# Mutating a nanobody against a Methanomicrobiales nucleotidyltransferase domain

A proline in the target's C-terminal tail marked the binding site, its ring met by three side chains of the starting nanobody. The target was a nucleotidyltransferase domain-containing protein from Methanomicrobiales, possibly a single domain of it. All structures and binding outcomes were computationally predicted, not measured.

Target sequence: MKEPDSLKSISVLTPSVLQVIIRRIVAATNPDKIILFGSYATGKPDKDSDLDLLVIMHSSEPRHRRAPIINRALAGLLIPKDILVYTPEEIEEWKDVPLAFITQVMKTGVVVYDKKQKVSEPGPV

Starting nanobody: QVQLVESGGGLVQAGGSLRLSCAASGSIGRIIAMGWYRQAPGKERELVAAINIHGITNYADSVKGRFTISRDNAKNTVYLQMNSLKPEDTAVYYCNFITLELDGDYYGLIIYWGKGTPVTVSS

This is the structural model for those sequences.
Amino acid sequence: MKEPDSLKSISVLTPSVLQVIIRRIVAATNPDKIILFGSYATGKPDKDSDLDLLVIMHSSEPRHRRAPIINRALAGLLIPKDILVYTPEEIEEWKDVPLAFITQVMKTGVVVYDKKQKVSEPGPV
Amino acid sequence: QVQLVESGGGLVQAGGSLRLSCAASGSIGRIIAMGWYRQAPGKERELVAAINIHGITNYADSVKGRFTISRDNAKNTVYLQMNSLKPEDTAVYYCNFITLELDGDYYGLIIYWGKGTPVTVSS
Repeated sequence: MKEPDSLKSISVLTPSVLQVIIRRIVAATNPDKIILFGSYATGKPDKDSDLDLLVIMHSSEPRHRRAPIINRALAGLLIPKDILVYTPEEIEEWKDVPLAFITQVMKTGVVVYDKKQKVSEPGPV
Repeated sequence: QVQLVESGGGLVQAGGSLRLSCAASGSIGRIIAMGWYRQAPGKERELVAAINIHGITNYADSVKGRFTISRDNAKNTVYLQMNSLKPEDTAVYYCNFITLELDGDYYGLIIYWGKGTPVTVSS
């Protein structure tokens, strides 16, 4: 029995792909945290799902300059992905606004890298 | 070697109930989400229900109010209570677990799938 097309992206996502992504982001940006969110974090991935990552890092750059550095570091990885970059100050600014997109990401996401705990247990933010 | 084992499928009359279970065997990493999918002959596999590490549940519209997903984290087990079953619920039901597995300094993402358990709802 063939696996349906809507689930093929889930079957091809291997443990090493996330590791490579995290390692490259850490090397490029030295972030405070990386948070997995979206369909993979909620258990609903399908063939069209992006791997959604929030990178929390200090930056004096305007927002439009933050993602390109990460996208260059991830060049050659063909998995669909969506990378958001916020500063800790931006996270704090929105933390008490329940309808803000970033607040929902923090509420539903899973920490996959934390600089302060080099090997952190995955779990709620 | 991690394997997911579904149980609880079978033949039931319309209006009846079944409870599916799915348990992980072996040493599994940190489970961040569990779900149930189904595939009827000639159709694509579709999401039925999912529950994540935060306890947030999601259901396909076609099963809302009739199906309930739950979990037992101590047993690495996910359940699907299926009530008010209809012939259109006939399918092979698959569970999945989405996990984070530590390998060296970084986590990898692994998705495990069960082999499937058939459910037939007779009219």

Both chains were numbered sequentially, without an antibody numbering scheme. The proline, target Pro122, was contacted by nanobody Arg30, Leu100 and Tyr107. CDR2 lay against target residues 42–44 and 108–109, while CDR3 reached the helix running from Pro15 through Arg23. Each trial mutated the working design, the most favorable sequence up to that point, and was compared with it.

## 1. R30S/I53F

R30S/I53F was disfavored by the calculation and was discarded. In CDR1, Arg30 had rested against target Pro122 and hydrogen-bonded to its backbone, whereas Ile53 in CDR2 only grazed the target. The variant could not be placed reliably. Serine may have been too short to reach the proline, although the bulkier phenylalanine could also have been responsible.

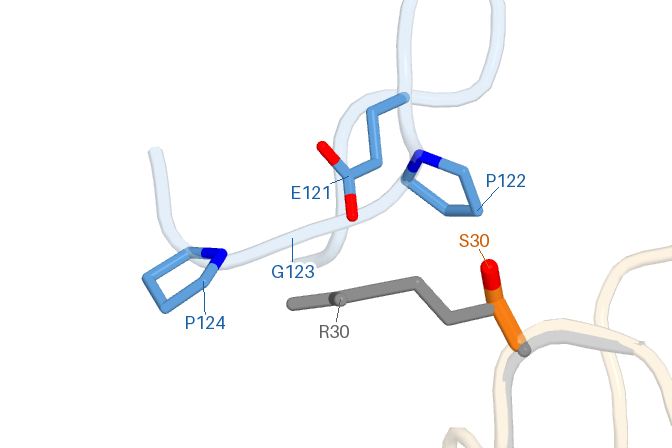
R30S overlaid on the earlier pose near target Pro122 and Gly123, with the old side chain gray, the new one orange and target residues blue. Only one of the repeated predictions is pictured each time, with dashes for its possible hydrogen bonds; the description keeps to bonds found in a majority of the models.

## 2. G108A/I111V

Predicted affinity fell with G108A/I111V, and the starting sequence was retained. Both CDR3 residues had been marginal contacts, Gly108 near target Pro15, Leu18 and Gln19, and Ile111 near Ile10 and Tyr40. Adding one methyl group and removing another left the binding mode uncertain, which such faint contacts did not explain.

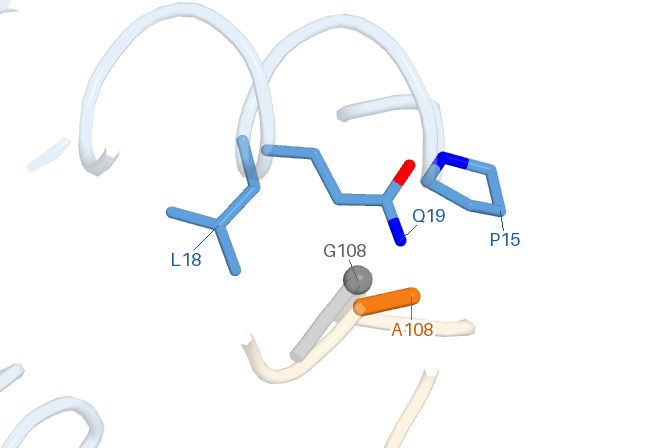
G108A beside target Pro15, Leu18 and Gln19.

## 3. R30H/H54I

R30H/H54I was expected to hurt binding and was dropped. His54 in CDR2 had hydrogen-bonded to the backbone of target Thr108 and Gly109 and touched Pro124. No dependable pose emerged. An isoleucine side chain cannot form those bonds, a plausible cost, but the contact between Arg30 and target Pro122 was disturbed at the same time.

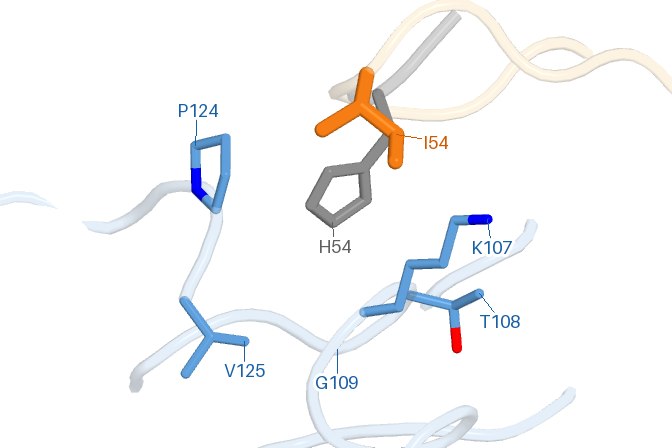
H54I superimposed on the earlier pose, with target Thr108, Gly109 and Pro124.

## 4. R30S/N58D/L109F

With R30S/N58D/L109F, predicted binding was greatly reduced, and the variant was rejected. Leu109 in CDR3 had occupied a hydrophobic patch formed by target Leu13, Leu18 and Tyr40, while Asn58 in CDR2 lay against target Lys44. The new complex was unresolved. Aspartate might have complemented the lysine, but any benefit was perhaps outweighed by a poorly fitting phenylalanine or the loss of Arg30.

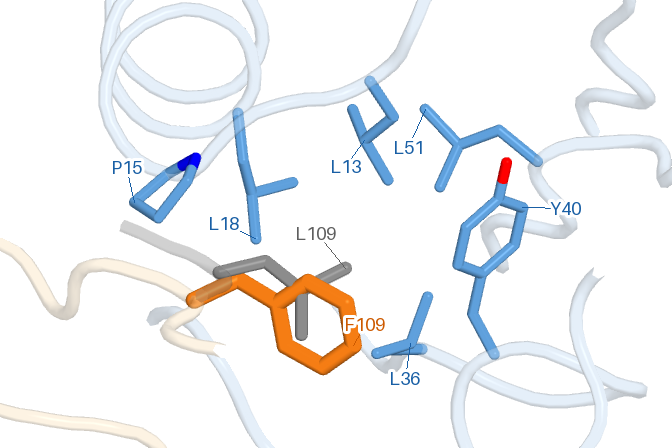
L109F among target Leu13, Leu18 and Tyr40.

## 5. R30Y/N52S

Predicted affinity rose with R30Y/N52S, which became the working design. Tyr30 gave up arginine's hydrogen bond but covered both Pro122 and Gly123 of the target, and Ser52 in CDR2 kept asparagine's contact with target Thr42. Elsewhere, nanobody Tyr107 lost target Val112, and nanobody Leu109 lost target Leu13. A broad aromatic face often suits proline and glycine, which may explain the gain, though neither mutation was tested alone.

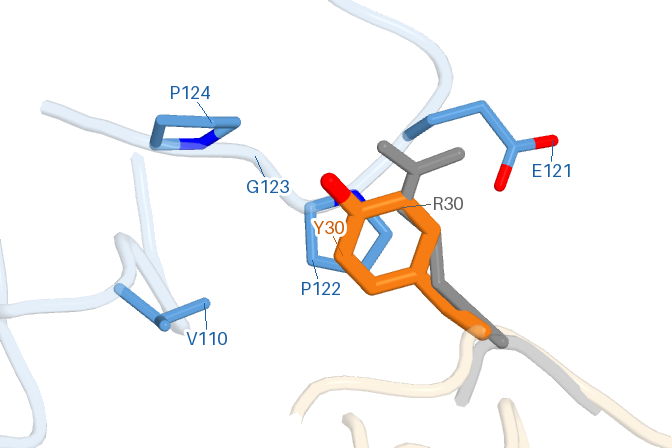
R30Y alongside target Pro122, Gly123 and Pro124.

## 6. I32L/S52L

The calculation strongly disfavored I32L/S52L, so neither mutation was kept. Ile32 in CDR1 had met target Val110, and Ser52 had adjoined target Thr42. The variant had no well-defined orientation. Leucine may have crowded the turn around Thr42, or its different branching may have spoiled the fit against Val110.

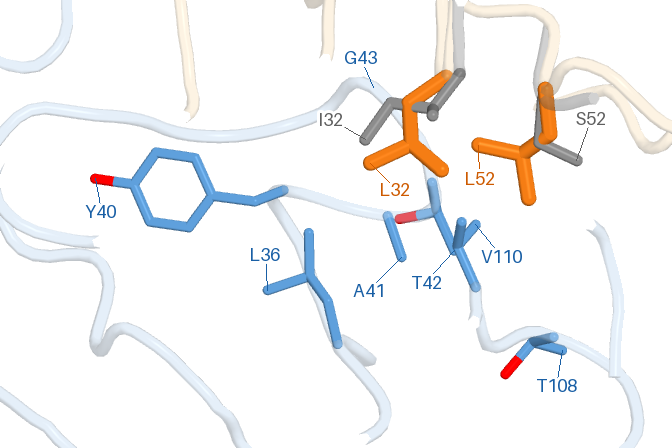
I32L/S52L laid over the earlier pose, near target Val110 and Thr42.

## 7. Y107F/G108A

Predicted binding was essentially unchanged by Y107F/G108A, and the working design stood. Tyr107 in CDR3 had hydrogen-bonded to the backbone of target Ser120. Phenylalanine lost that bond but kept Pro122 and added Val112, Val119 and Glu121, while Ala108 reached target Pro15. The extra packing may have offset the missing hydroxyl. Alanine at 108 was thus tolerated here, which cautioned against blaming it alone for trial 2.

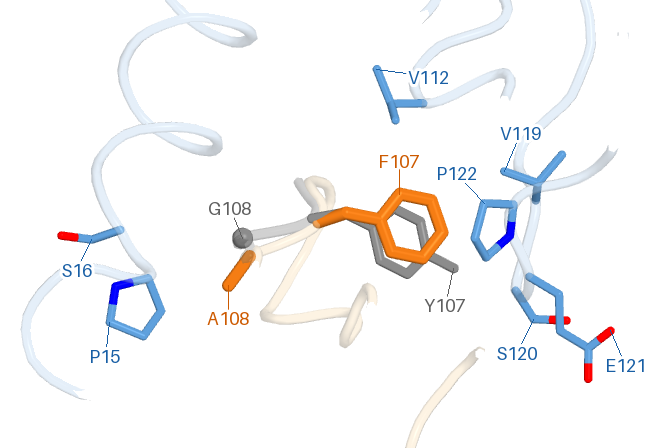
Y107F/G108A with target Pro15, Val112, Ser120 and Pro122.

## 8. Y30M/Y107S

Y30M/Y107S caused a steep fall in predicted affinity and was set aside. Both tyrosines had lain against target Pro122, and without them the nanobody could not be positioned with confidence. Flexible methionine and small serine probably replaced the two rings poorly, although their separate effects were unknown.

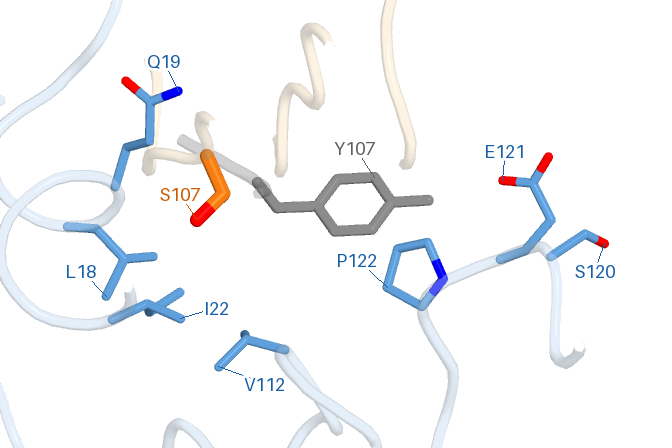
Y107S superimposed on the earlier pose, near target Ser120 and Pro122.

## 9. A33Y/S52T

A33Y/S52T was expected to hurt binding severely and went no further. Ala33 in CDR1 had only brushed target residues 40–43, with Ser52 beside Thr42. No trustworthy complex was obtained. Both mutations added volume against the same turn, suggesting that there was little room for a tyrosine ring, a branched threonine, or the two together.

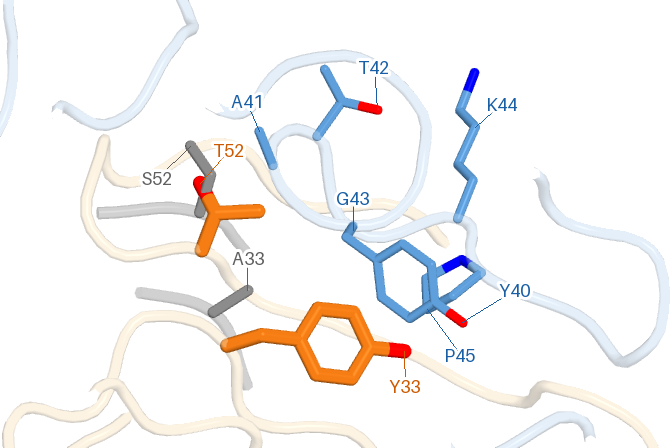
A33Y/S52T facing target Tyr40, Ala41, Thr42 and Gly43.

## 10. D103E/Y112W

The calculation favored D103E/Y112W, and both CDR3 mutations were carried forward. Asp103 had touched target Gln19 and hydrogen-bonded to it through the nanobody backbone; the longer Glu103 lay against target Pro15 instead. Tyr112 had skimmed target Leu13, and Trp112 made no persistent contact. These exchanges offered no clear explanation for the gain.

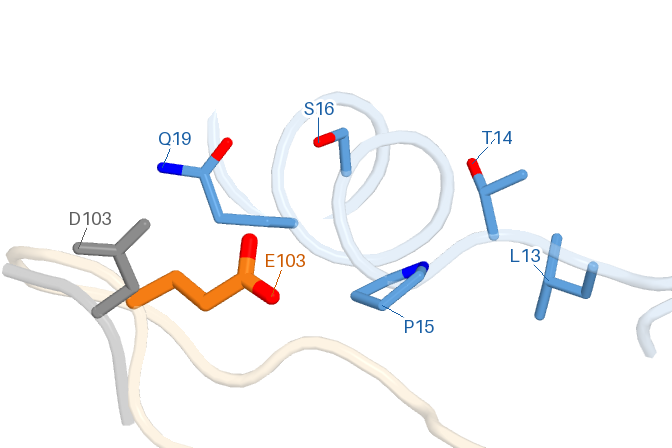
D103E near target Pro15 and Gln19.

## 11. H54Y/L109S

Predicted binding was sharply reduced by H54Y/L109S, leaving the working design as it was. His54 had by then been bonding to the backbone of target Lys107 and Gly109, and Leu109 again touched target Leu13 as well as Leu18 and Tyr40. The variant's placement was uncertain. Tyrosine probably could not reproduce histidine's bonding geometry, and serine would cover little of the hydrophobic patch; either could have contributed.

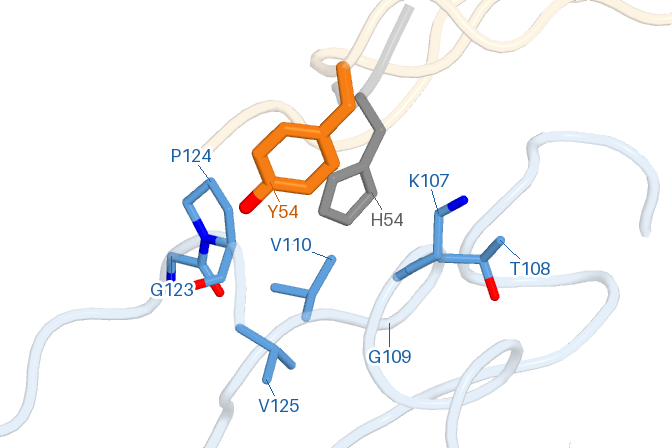
H54Y overlaid on the earlier pose, with target Lys107, Thr108, Gly109 and Pro124.

## 12. N58Y/I110R/I111L

N58Y/I110R/I111L improved predicted binding and became the working design. Tyr58 preserved the contact with target Lys44, and Arg110 in CDR3 preserved that with target Pro15. Leu111 gave up target Tyr40 and only grazed Pro45. An aromatic ring can lie favorably along a lysine, and arginine's long stem can cover a proline, but the gain could not be assigned to any one mutation.

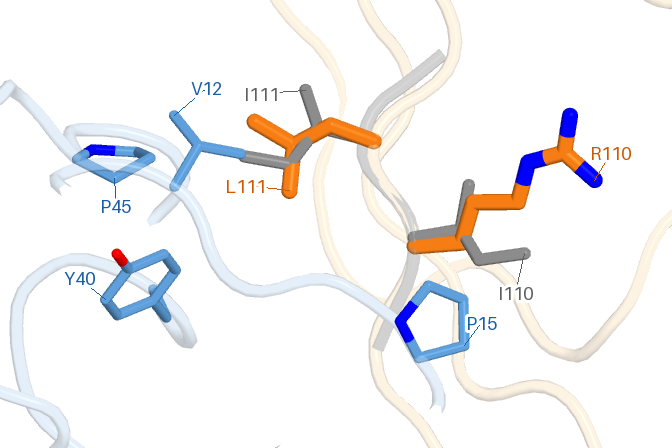
I110R and I111L near target Pro15, Tyr40 and Pro45.

## 13. I56L/L100M

Predicted affinity fell markedly with I56L/L100M, and the pair was discarded. Leu56 in CDR2 still touched target Thr108, and Met100 in CDR3 still met target Val112 and Pro122. Because the partners were the same as before, the contacts did not account for the loss. Subtler differences in shape or flexibility may have mattered.

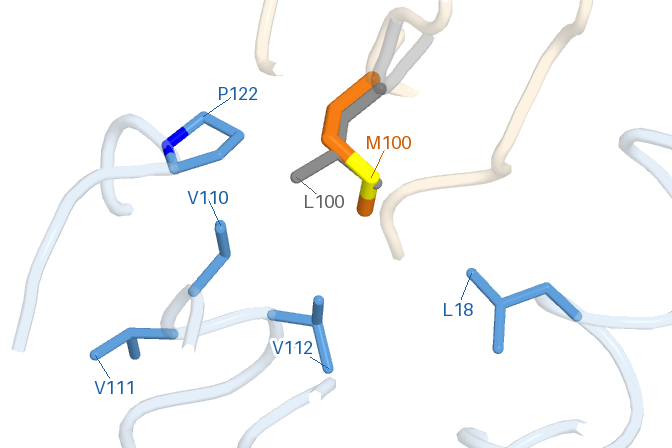
L100M beside target Val112 and Pro122.

## 14. H54R/L100I/Y106Q

H54R/L100I/Y106Q was heavily disfavored by the calculation and was not adopted. Tyr106 in CDR3 had spanned target Gln19, Ile22, Arg23 and Tyr113, a surface that glutamine would probably cover less well. The variant also altered His54, with its bonds to the target backbone, and Leu100, next to target Val112 and Pro122. With no credible pose, the three effects could not be separated.

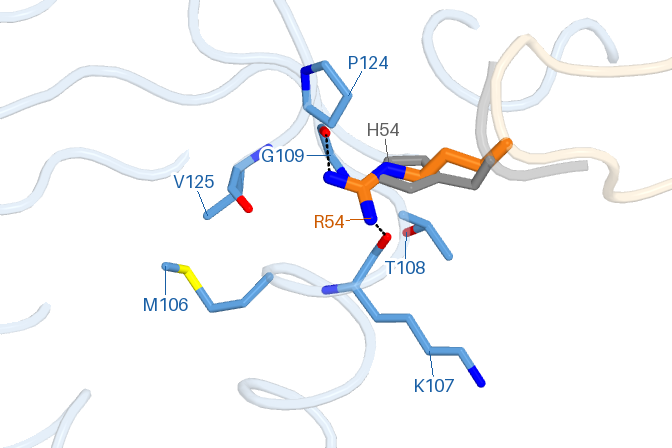
H54R near target Lys107, Thr108, Gly109 and Pro124.

## 15. G108R/L109V

G108R/L109V was expected to hurt binding greatly, and the working design was kept. Gly108 had sat at the edge of the target helix near Pro15, Leu18 and Gln19, while Leu109 reached target Leu18 and Tyr40. The binding mode became indeterminate. Arginine may have been too large for the space, and valine too short for the patch.

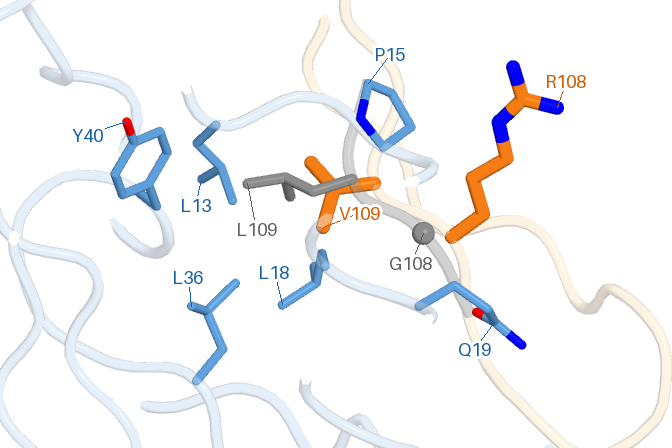
G108R/L109V with target Pro15, Leu18, Gln19 and Tyr40.

## 16. Y58L/Y106R/Y107F

Predicted binding was much reduced by Y58L/Y106R/Y107F, which was rejected. The three tyrosines had contacted, respectively, target Lys44, the surface around Arg23, and Ser120 with Pro122. The variant lacked a reliable pose. Since Y107F had been tolerated alongside G108A, the other mutations were the likelier causes: leucine removed the ring beside Lys44, and Arg106 may have been repelled by target Arg23.

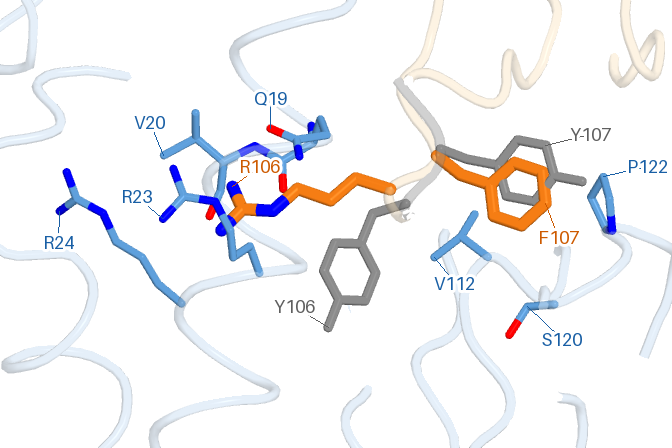
Y106R and Y107F superimposed on the earlier pose, near target Gln19, Arg23, Ser120 and Pro122.

## What the target wants from a binder

The best design overall came from trial 12 and carried R30Y/N52S/N58Y/D103E/I110R/I111L/Y112W. Its interface was confidently modelled, and its predicted binding was far better than that of the starting nanobody.

Final nanobody: QVQLVESGGGLVQAGGSLRLSCAASGSIGYIIAMGWYRQAPGKERELVAAISIHGITYYADSVKGRFTISRDNAKNTVYLQMNSLKPEDTAVYYCNFITLELEGDYYGLRLWWGKGTPVTVSS

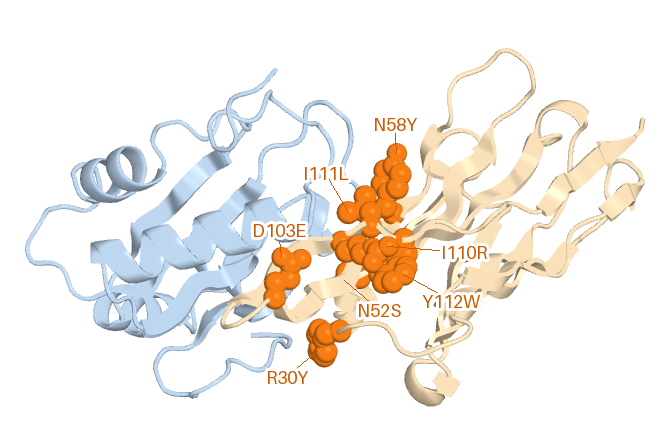
The final complex, with the target pale blue, the nanobody pale orange and side chains that differ from the start as orange spheres.

The predictions favored enclosing target Pro122 with aromatic rings at nanobody positions 30 and 107 and leucine at 100. They favored histidine at 54 for bonding to the target backbone around Gly109, with isoleucines at 32 and 56 against target Val110 and Thr108. The target's Thr42–Lys44 turn was best served by small residues at nanobody 33 and 52 and tyrosine at 58. Along the target helix, the preferred arrangement placed nanobody Tyr106 across Gln19, Ile22 and Arg23, Leu109 against Leu18 and nearby Tyr40, and Glu103 and Arg110 beside Pro15.

The calculations argued against added bulk near target Thr42, arginine at nanobody 106 or 108, and replacement of His54 or Leu109. Even conservative hydrophobic exchanges could be costly. Because every trial combined mutations, these preferences remained inferences about individual positions.